Student: The target is a carrier domain-containing protein from Streptomyces, possibly just one domain of it, and the binder is a 91-residue minibinder.

Target sequence: MSSSAARGSGSDVDRIVTGHWRDTLQLDDDYEDYTFYELGGTSLTAAQLVLTLGRELGCRISVQAVADNPTLRQFRAHVLSIAAQAGA

Starting design: SSLRFHRGRRIYVRGFDKLPEEDREFLEEVFRMFLKEYREAQGDERKPERLIRMLVEFLENFLSDYPVVFRVEELDGGEIVIEFDDRKALQ

Predicted complex (target, then binder):
Amino acid sequence: MSSSAARGSGSDVDRIVTGHWRDTLQLDDDYEDYTFYELGGTSLTAAQLVLTLGRELGCRISVQAVADNPTLRQFRAHVLSIAAQAGA
Amino acid sequence: SSLRFHRGRRIYVRGFDKLPEEDREFLEEVFRMFLKEYREAQGDERKPERLIRMLVEFLENFLSDYPVVFRVEELDGGEIVIEFDDRKALQ
């Protein structure tokens, strides 16, 4: 139960964020360094993404989080930070 | 009461008190960002109307389990009215 529990929690958040990001944008790959908006996202699809993630992860994620962290790589890191703080 | 999100064009929200405070804060962010995109789309023939449809679809999903209904109306001059009401109040 040592280090794997902590990594499993972070790994689950990464997988959940990536899955909803891809589903929201209807992507066949991660495209980790393209922005949400370059991939066809809008404020409303960003709102749907953060609403879905917030409900699943049990934390509040602002729509501004997508604007401030517009690539999957950046957004995933940001959500991990929010989820870790809320879980604590 | 009305919400002012941007100079010039506005979203007027009625019945916002029908929603929990947490949901009101979230929707204020959504409306603010939507209004920016809606204003930027005003030169296109179809983008403003598509954005309104997407807003309606979003609100339908957001409220799917709530005893609250909504209406979205676009006014002359491109201002938007969003009204929330109790489902019973429509009878």
């Amino acid at each position: 139960m040592s280090s794997s529990a902590a990594r499993g929690s972070g790994s689950d958040v990464d997988r959940i964020v990536t899955g909803h990001w891809r589903d929201t944008l209807q992507l066949d790959d991660d495209y980790e360094d393209y922005t949400f908006y370059e991939l066809g996202g809008t404020s409303l699809t960003a709102a749907q993404l953060v609403l879905t993630l917030g409900r699943e992860l049990g934390c509040r994620i602002s729509v501004q989080a997508v604007a401030d962290n517009p690539t999957l790589r950046q957004f995933r890191a940001h959500v991990l930070s929010i989820a870790a703080q809320a879980g604590a | 009461s009305s919400l002012r999100f941007h100079r010039g064009r506005r979203i007027y929200v009625r019945g916002f008190d029908k929603l929990p405070e947490e949901d009101r804060e979230f929707l204020e962010e959504v409306f603010r960002m939507f209004l920016k995109e809606y204003r930027e789309a005003q030169g296109d023939e179809r983008k403003p109307e598509r954005l309104i449809r997407m807003l309606v679809e979003f609100l339908e999903n957001f409220l799917s389990d709530y005893p609250v209904v909504f209406r979205v109306e676009e006014l002359d001059g491109g201002e938007i009215v969003i009204e929330f009401d109790d489902r019973k109040a429509l009878q």

How does the binder sit?

Tutor: All the structures and outcomes here are computed predictions, untested by experiment. Two binder helices lie against a largely helical patch. From the first, Phe26, Val30, Met33 and Phe34 cover a surface including the target's Leu44, Ala47, Val50, Leu51 and Val63. From the second, Met54, Leu55 and Phe58 reach target Leu44 or its neighbours, and Phe62 meets target Leu51. The binder's Glu25, Glu29 and Glu37 make polar contacts with the target's Arg60, Val63 backbone and Ser43, respectively.

Student: What happens with glutamate 22 to tyrosine, phenylalanine 34 to asparagine and tyrosine 66 to glutamate?

Tutor: That mutant is predicted to be very damaging, and cannot be placed reliably on the target. Binder Phe34 rested against target Leu44, while Glu22 only grazed target Arg60 and Tyr66 had no lasting contact. A small polar asparagine probably covers leucine poorly, but the mutations cannot be judged separately.

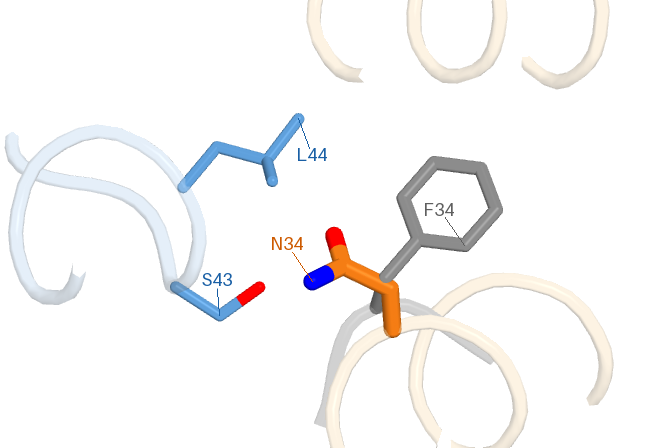
Phenylalanine 34 to asparagine beside target Ser43 and Leu44, with the old side chain gray, the new one orange and target residues blue. In every panel, a dashed line is a polar contact in that particular model; a bond that most other predictions lack is treated as absent in the text.

Student: And phenylalanine 62 to isoleucine?

Tutor: It is predicted to bind more weakly. Both side chains touch target Leu51 from the second helix, so the contacts leave the loss unexplained. Perhaps a broad ring covers that leucine better.

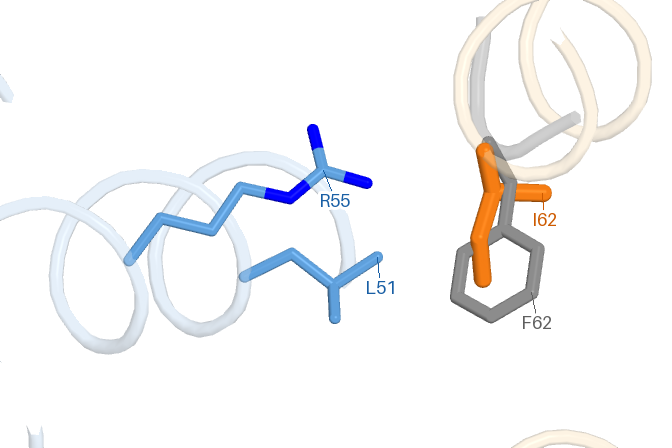
Phenylalanine 62 to isoleucine, with target Leu51 and Arg55.

Student: How about phenylalanine 26 to isoleucine, methionine 33 to tyrosine and phenylalanine 62 to valine?

Tutor: Together they greatly underperform the starting design in silico. Binder Ile26 keeps target Leu51 but loses Val50 and Val63. Tyr33 retains methionine's partners, and Val62 still meets target Leu51. Target Arg55 gains a hydrogen bond from the Val62 backbone and a salt bridge from binder Asp23. Lost nonpolar coverage may outweigh those gains.

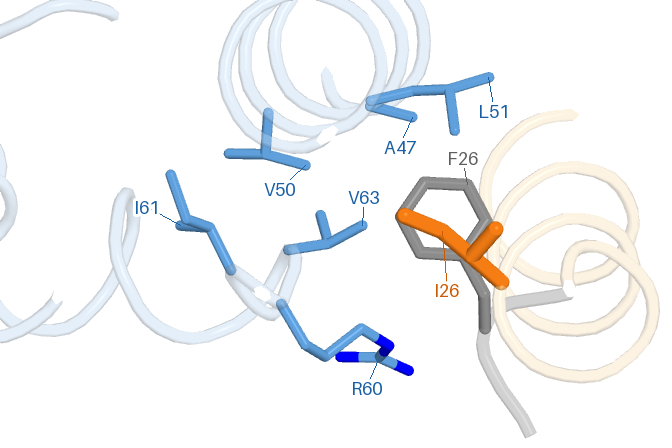
Phenylalanine 26 to isoleucine, with target Val50, Leu51 and Val63 among the residues drawn.

Student: What of histidine 6 to arginine, methionine 54 to glutamine and glycine 78 to asparagine?

Tutor: They are predicted to be tolerated, with no real gain, so the starting design stays. Binder positions 6 and 78 make no regular target contact. Gln54 still leans on target Leu44 and hydrogen-bonds to Thr42, which methionine merely touched. Meanwhile binder Glu25 loses its salt bridge to target Arg60.

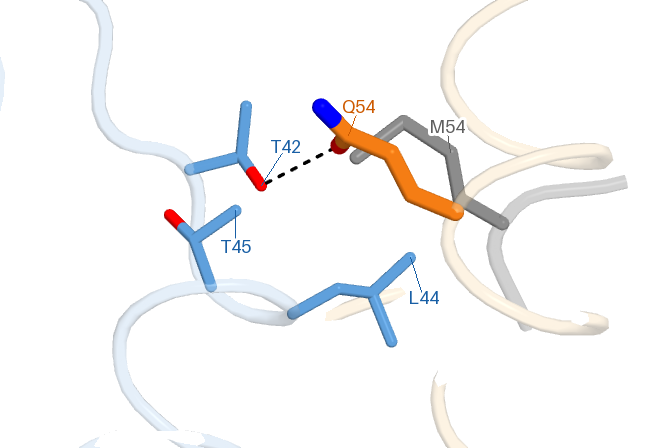
Methionine 54 to glutamine, with target Thr42, Leu44 and Thr45.

Student: Glutamate 29 to phenylalanine?

Tutor: This is predicted to destabilize the complex. The glutamate lay against target Ser62 and Val63 and accepted a hydrogen bond from the Val63 backbone. The ring touches Val63 and Gln64 but cannot replace that bond, suggesting this spot needs a polar partner. Binder Glu25 also loses target Arg60, and Phe58 loses target Leu51.

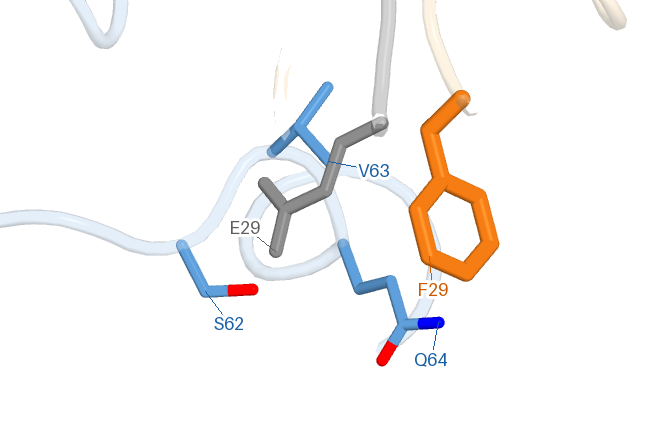
Glutamate 29 to phenylalanine, with target Ser62, Val63 and Gln64.

Student: Suppose we combine glutamate 29 to isoleucine, leucine 51 to proline and phenylalanine 58 to methionine.

Tutor: The combination is predicted to be very harmful, with no dependable binding arrangement. It removes Glu29's hydrogen-bonding group and the Phe58 ring that covered target Ala47, Gln48 and Leu51. The binder's own Leu51 hardly reached target Leu44, but proline there could distort the second helix. Any of these might contribute.

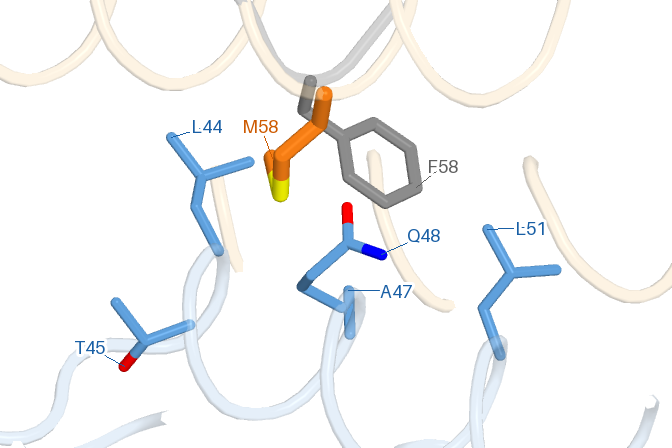
Phenylalanine 58 to methionine, overlaid on the earlier design's pose, near target Ala47, Gln48 and Leu51.

Student: What does methionine 33 to phenylalanine do?

Tutor: It is predicted to bind more tightly, and becomes the best design so far. The ring keeps methionine's contacts with target Ser43 and Val63 and adds Gln64. A wider, stiffer side chain probably fills this space beside the first helix better.

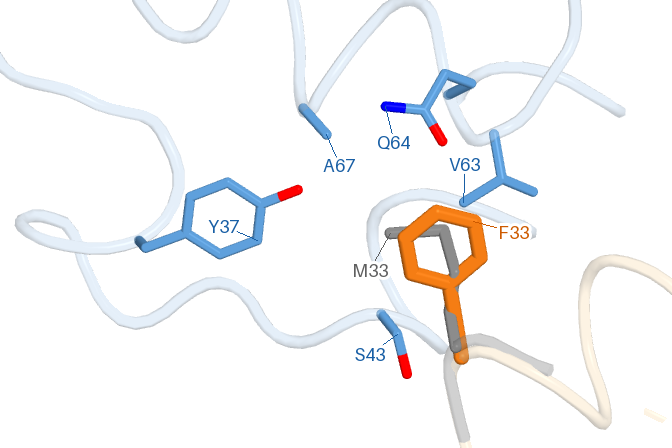
Methionine 33 to phenylalanine, with target Tyr37, Ser43, Val63, Gln64 and Ala67.

Student: Building on that, phenylalanine 62 to proline?

Tutor: Proline is predicted to be harmful. Binder Phe62 touched target Leu51 and, through its backbone, Arg55; Pro62 holds neither. The backbones of binder Leu63 and Ser64 bond to target Arg55 instead, but Met54 loses target Leu44. As with isoleucine, the missing ring may matter, and proline could also disturb the helix.

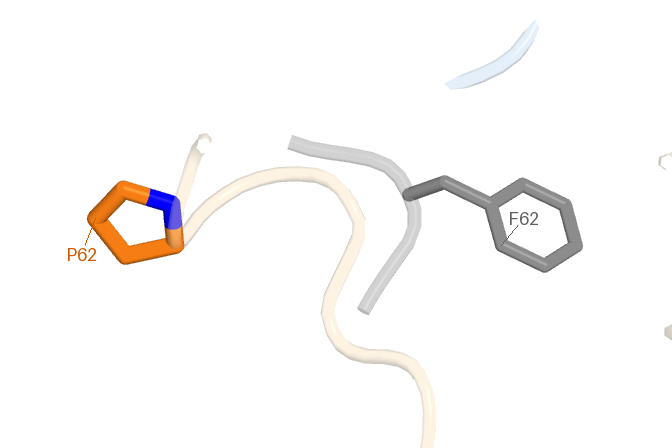
Phenylalanine 62 to proline, with the old binder overlaid on the new pose and no target residue near enough to draw.

Student: And glutamate 37 to threonine?

Tutor: Weaker binding is predicted. The glutamate lay against target Thr42 and Ser43, hydrogen-bonding to both the serine's side chain and its backbone. Threonine keeps only the side-chain bond, presumably because it is too short. Binder Met54 also loses target Thr42.

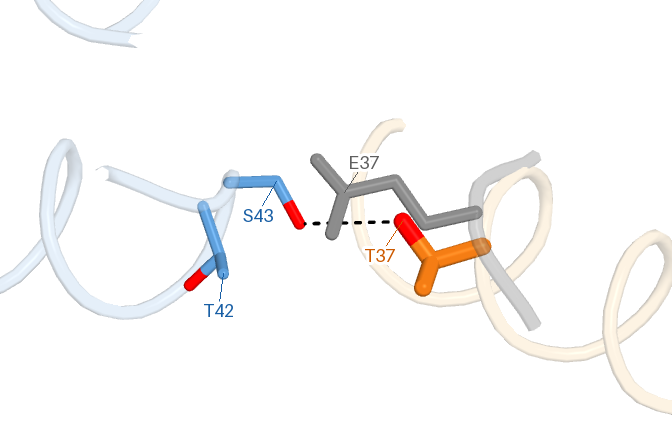
Glutamate 37 to threonine, with target Thr42 and Ser43.

Student: What about glutamate 37 to asparagine?

Tutor: That is predicted to be highly damaging. Asparagine likewise bonds to target Ser43 but gives up the backbone bond and the packing. Glutamate's reach and charge probably suit the exposed backbone NH at the start of this target helix. The contacts don't show why asparagine fares worse than threonine.

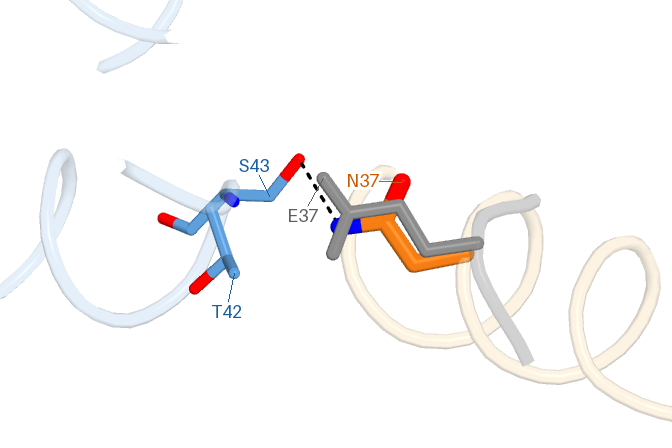
Glutamate 37 to asparagine, with target Thr42 and Ser43.

Student: Phenylalanine 26 to tryptophan?

Tutor: This mutant outperforms the best design so far in silico and replaces it. Binder Trp26 keeps target Val50 and Leu51, exchanges Ala47 and Val63 for Arg60, and hydrogen-bonds to the Ile61 backbone. Tryptophan likely suits the site by offering both a large nonpolar face and a ring NH. Nearby, binder Asp23 pairs with target Arg60, Val30 reaches target Val63, and Glu29 trades its bonds to the target's Val63 and Gln64 backbone for one to Ser62.

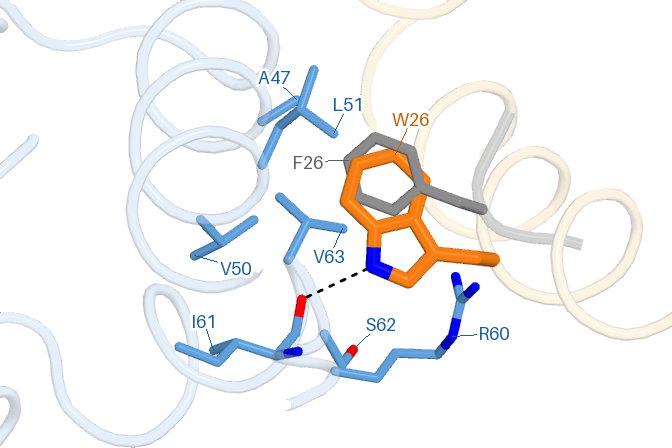
Phenylalanine 26 to tryptophan, with target Val50, Leu51, Arg60 and Ile61 among the residues drawn.

Student: What if we add leucine 19 to phenylalanine, methionine 54 to glutamine and tyrosine 66 to leucine?

Tutor: The set is predicted to be advantageous, so all three join Trp26 and Phe33. Binder Gln54 again bonds to target Thr42 while touching Leu44. Loop positions 19 and 66 have no consistent target contact before or after. Elsewhere, binder Glu22 forms a salt bridge with target Arg60, binder Leu51 meets target Thr42, and Asn61 meets target Leu51, though Glu37 packs less against target Ser43. No single mutation earns the credit, especially as Gln54 earlier appeared in a neutral mutant.

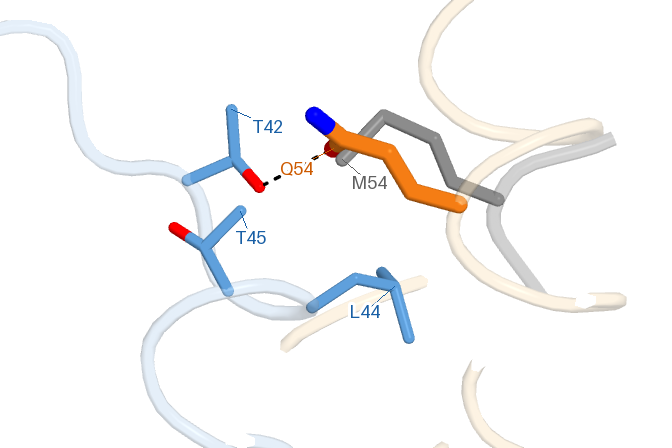
Methionine 54 to glutamine, shown against target Thr42, Leu44 and Thr45.

Student: How do tryptophan 26 to threonine, phenylalanine 58 to tyrosine and asparagine 61 to tyrosine fare?

Tutor: They are predicted to destabilize the complex. Binder Thr26 hydrogen-bonds to target Arg60 but abandons Val50, Leu51 and the Ile61 backbone. Tyr58 keeps phenylalanine's contacts, while Tyr61 exchanges side-chain bonds to target Gln48 and Arg55 for one to Thr52. Binder Asp23, Glu29 and Val30 also lose contacts. Removing the tryptophan is a plausible cause, though it isn't isolated.

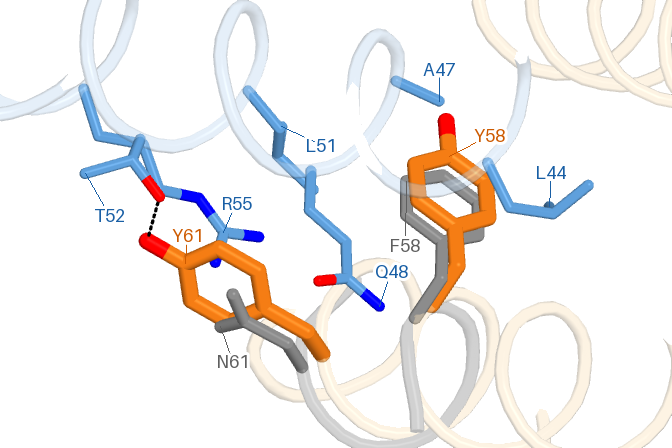
Asparagine 61 to tyrosine and phenylalanine 58 to tyrosine, near target Gln48, Leu51, Thr52 and Arg55.

Student: What does glutamate 29 to phenylalanine do in this background?

Tutor: It underperforms the best design so far in silico. Glutamate's bond to target Ser62 and its packing on Val63 give way to glancing contacts, again suggesting a need for hydrogen bonding here. Binder Trp26 also loses target Val50, and Asp65 loses its salt bridge to target Arg55.

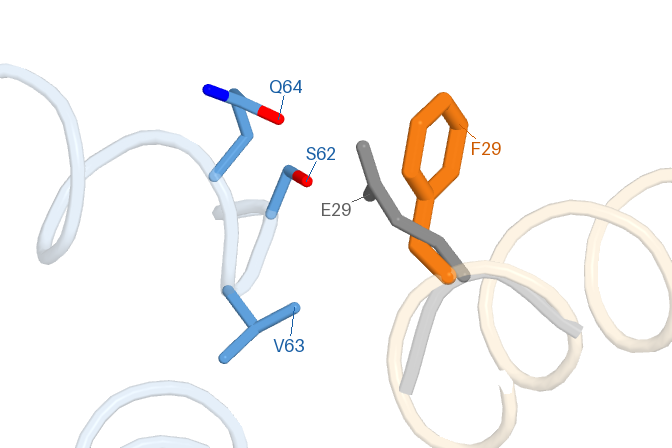
Glutamate 29 to phenylalanine, beside target Ser62, Val63 and Gln64.

Student: Glutamate 37 to alanine?

Tutor: Alanine is predicted to bind far more weakly. Its methyl only brushes target Ser43, so both hydrogen bonds vanish, and neither it nor binder Leu51 packs against target Thr42. This fits the idea that the site needs a long polar side chain.

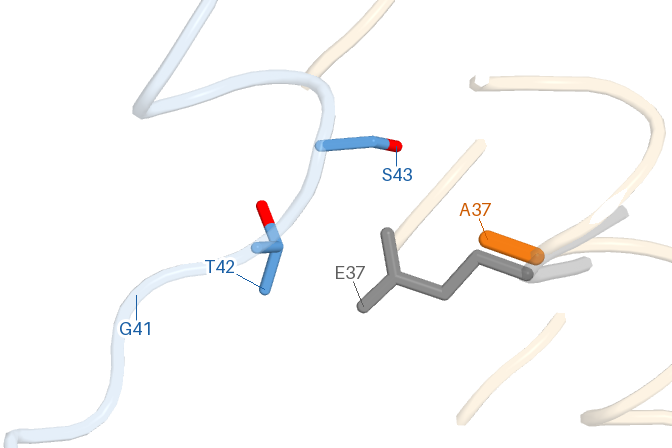
Glutamate 37 to alanine, with target Gly41, Thr42 and Ser43.

Student: And leucine 55 to valine?

Tutor: It is predicted to be harmless but no better, so leucine stays. Both touch target Leu44 from the second helix, and the smaller nonpolar group apparently suffices.

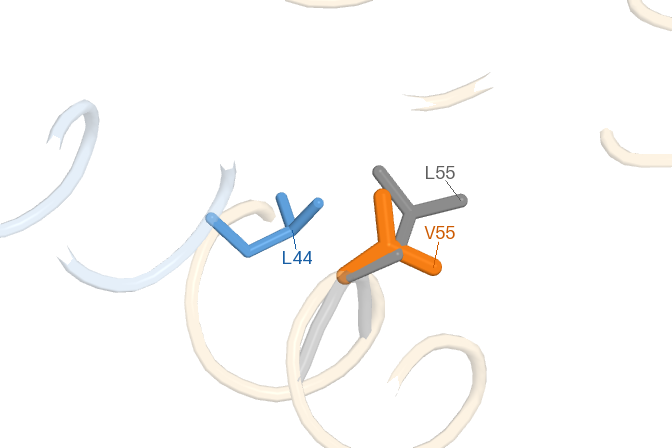
Leucine 55 to valine, with target Leu44.

Student: Which design comes out best overall?

Tutor: The one carrying Phe19, Trp26, Phe33, Gln54 and Leu66. It is predicted to bind much more tightly than the start, with a confidently modelled interface.

Final design: SSLRFHRGRRIYVRGFDKFPEEDREWLEEVFRFFLKEYREAQGDERKPERLIRQLVEFLENFLSDLPVVFRVEELDGGEIVIEFDDRKALQ

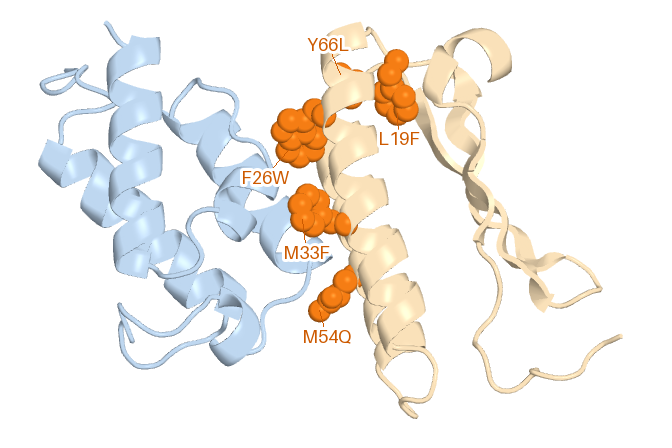
The whole final complex, with the target pale blue, the binder pale orange and side chains that differ from the start as orange spheres.

Student: So what does this target want from a binder?

Tutor: The predictions favor broad rings over its nonpolar patch: binder Trp26 against target Val50 and Leu51, Phe33 against target Val63, and Phe62 against target Leu51. Phe34 and Phe58 cover target Leu44, though neither was changed alone, and position 55 accepts leucine or valine.

Around that patch they favor well-placed polar groups, above all binder Glu37 at target Ser43, and also Glu29 at target Ser62. Binder Gln54 fits beside target Thr42, while Glu22, Asp23 and Asp65 complement target Arg60 and Arg55, with their individual value unknown. They disfavor shortening Glu37, putting phenylalanine at 29, replacing the ring at 62 and, less certainly, shrinking position 26 or putting proline within the second helix.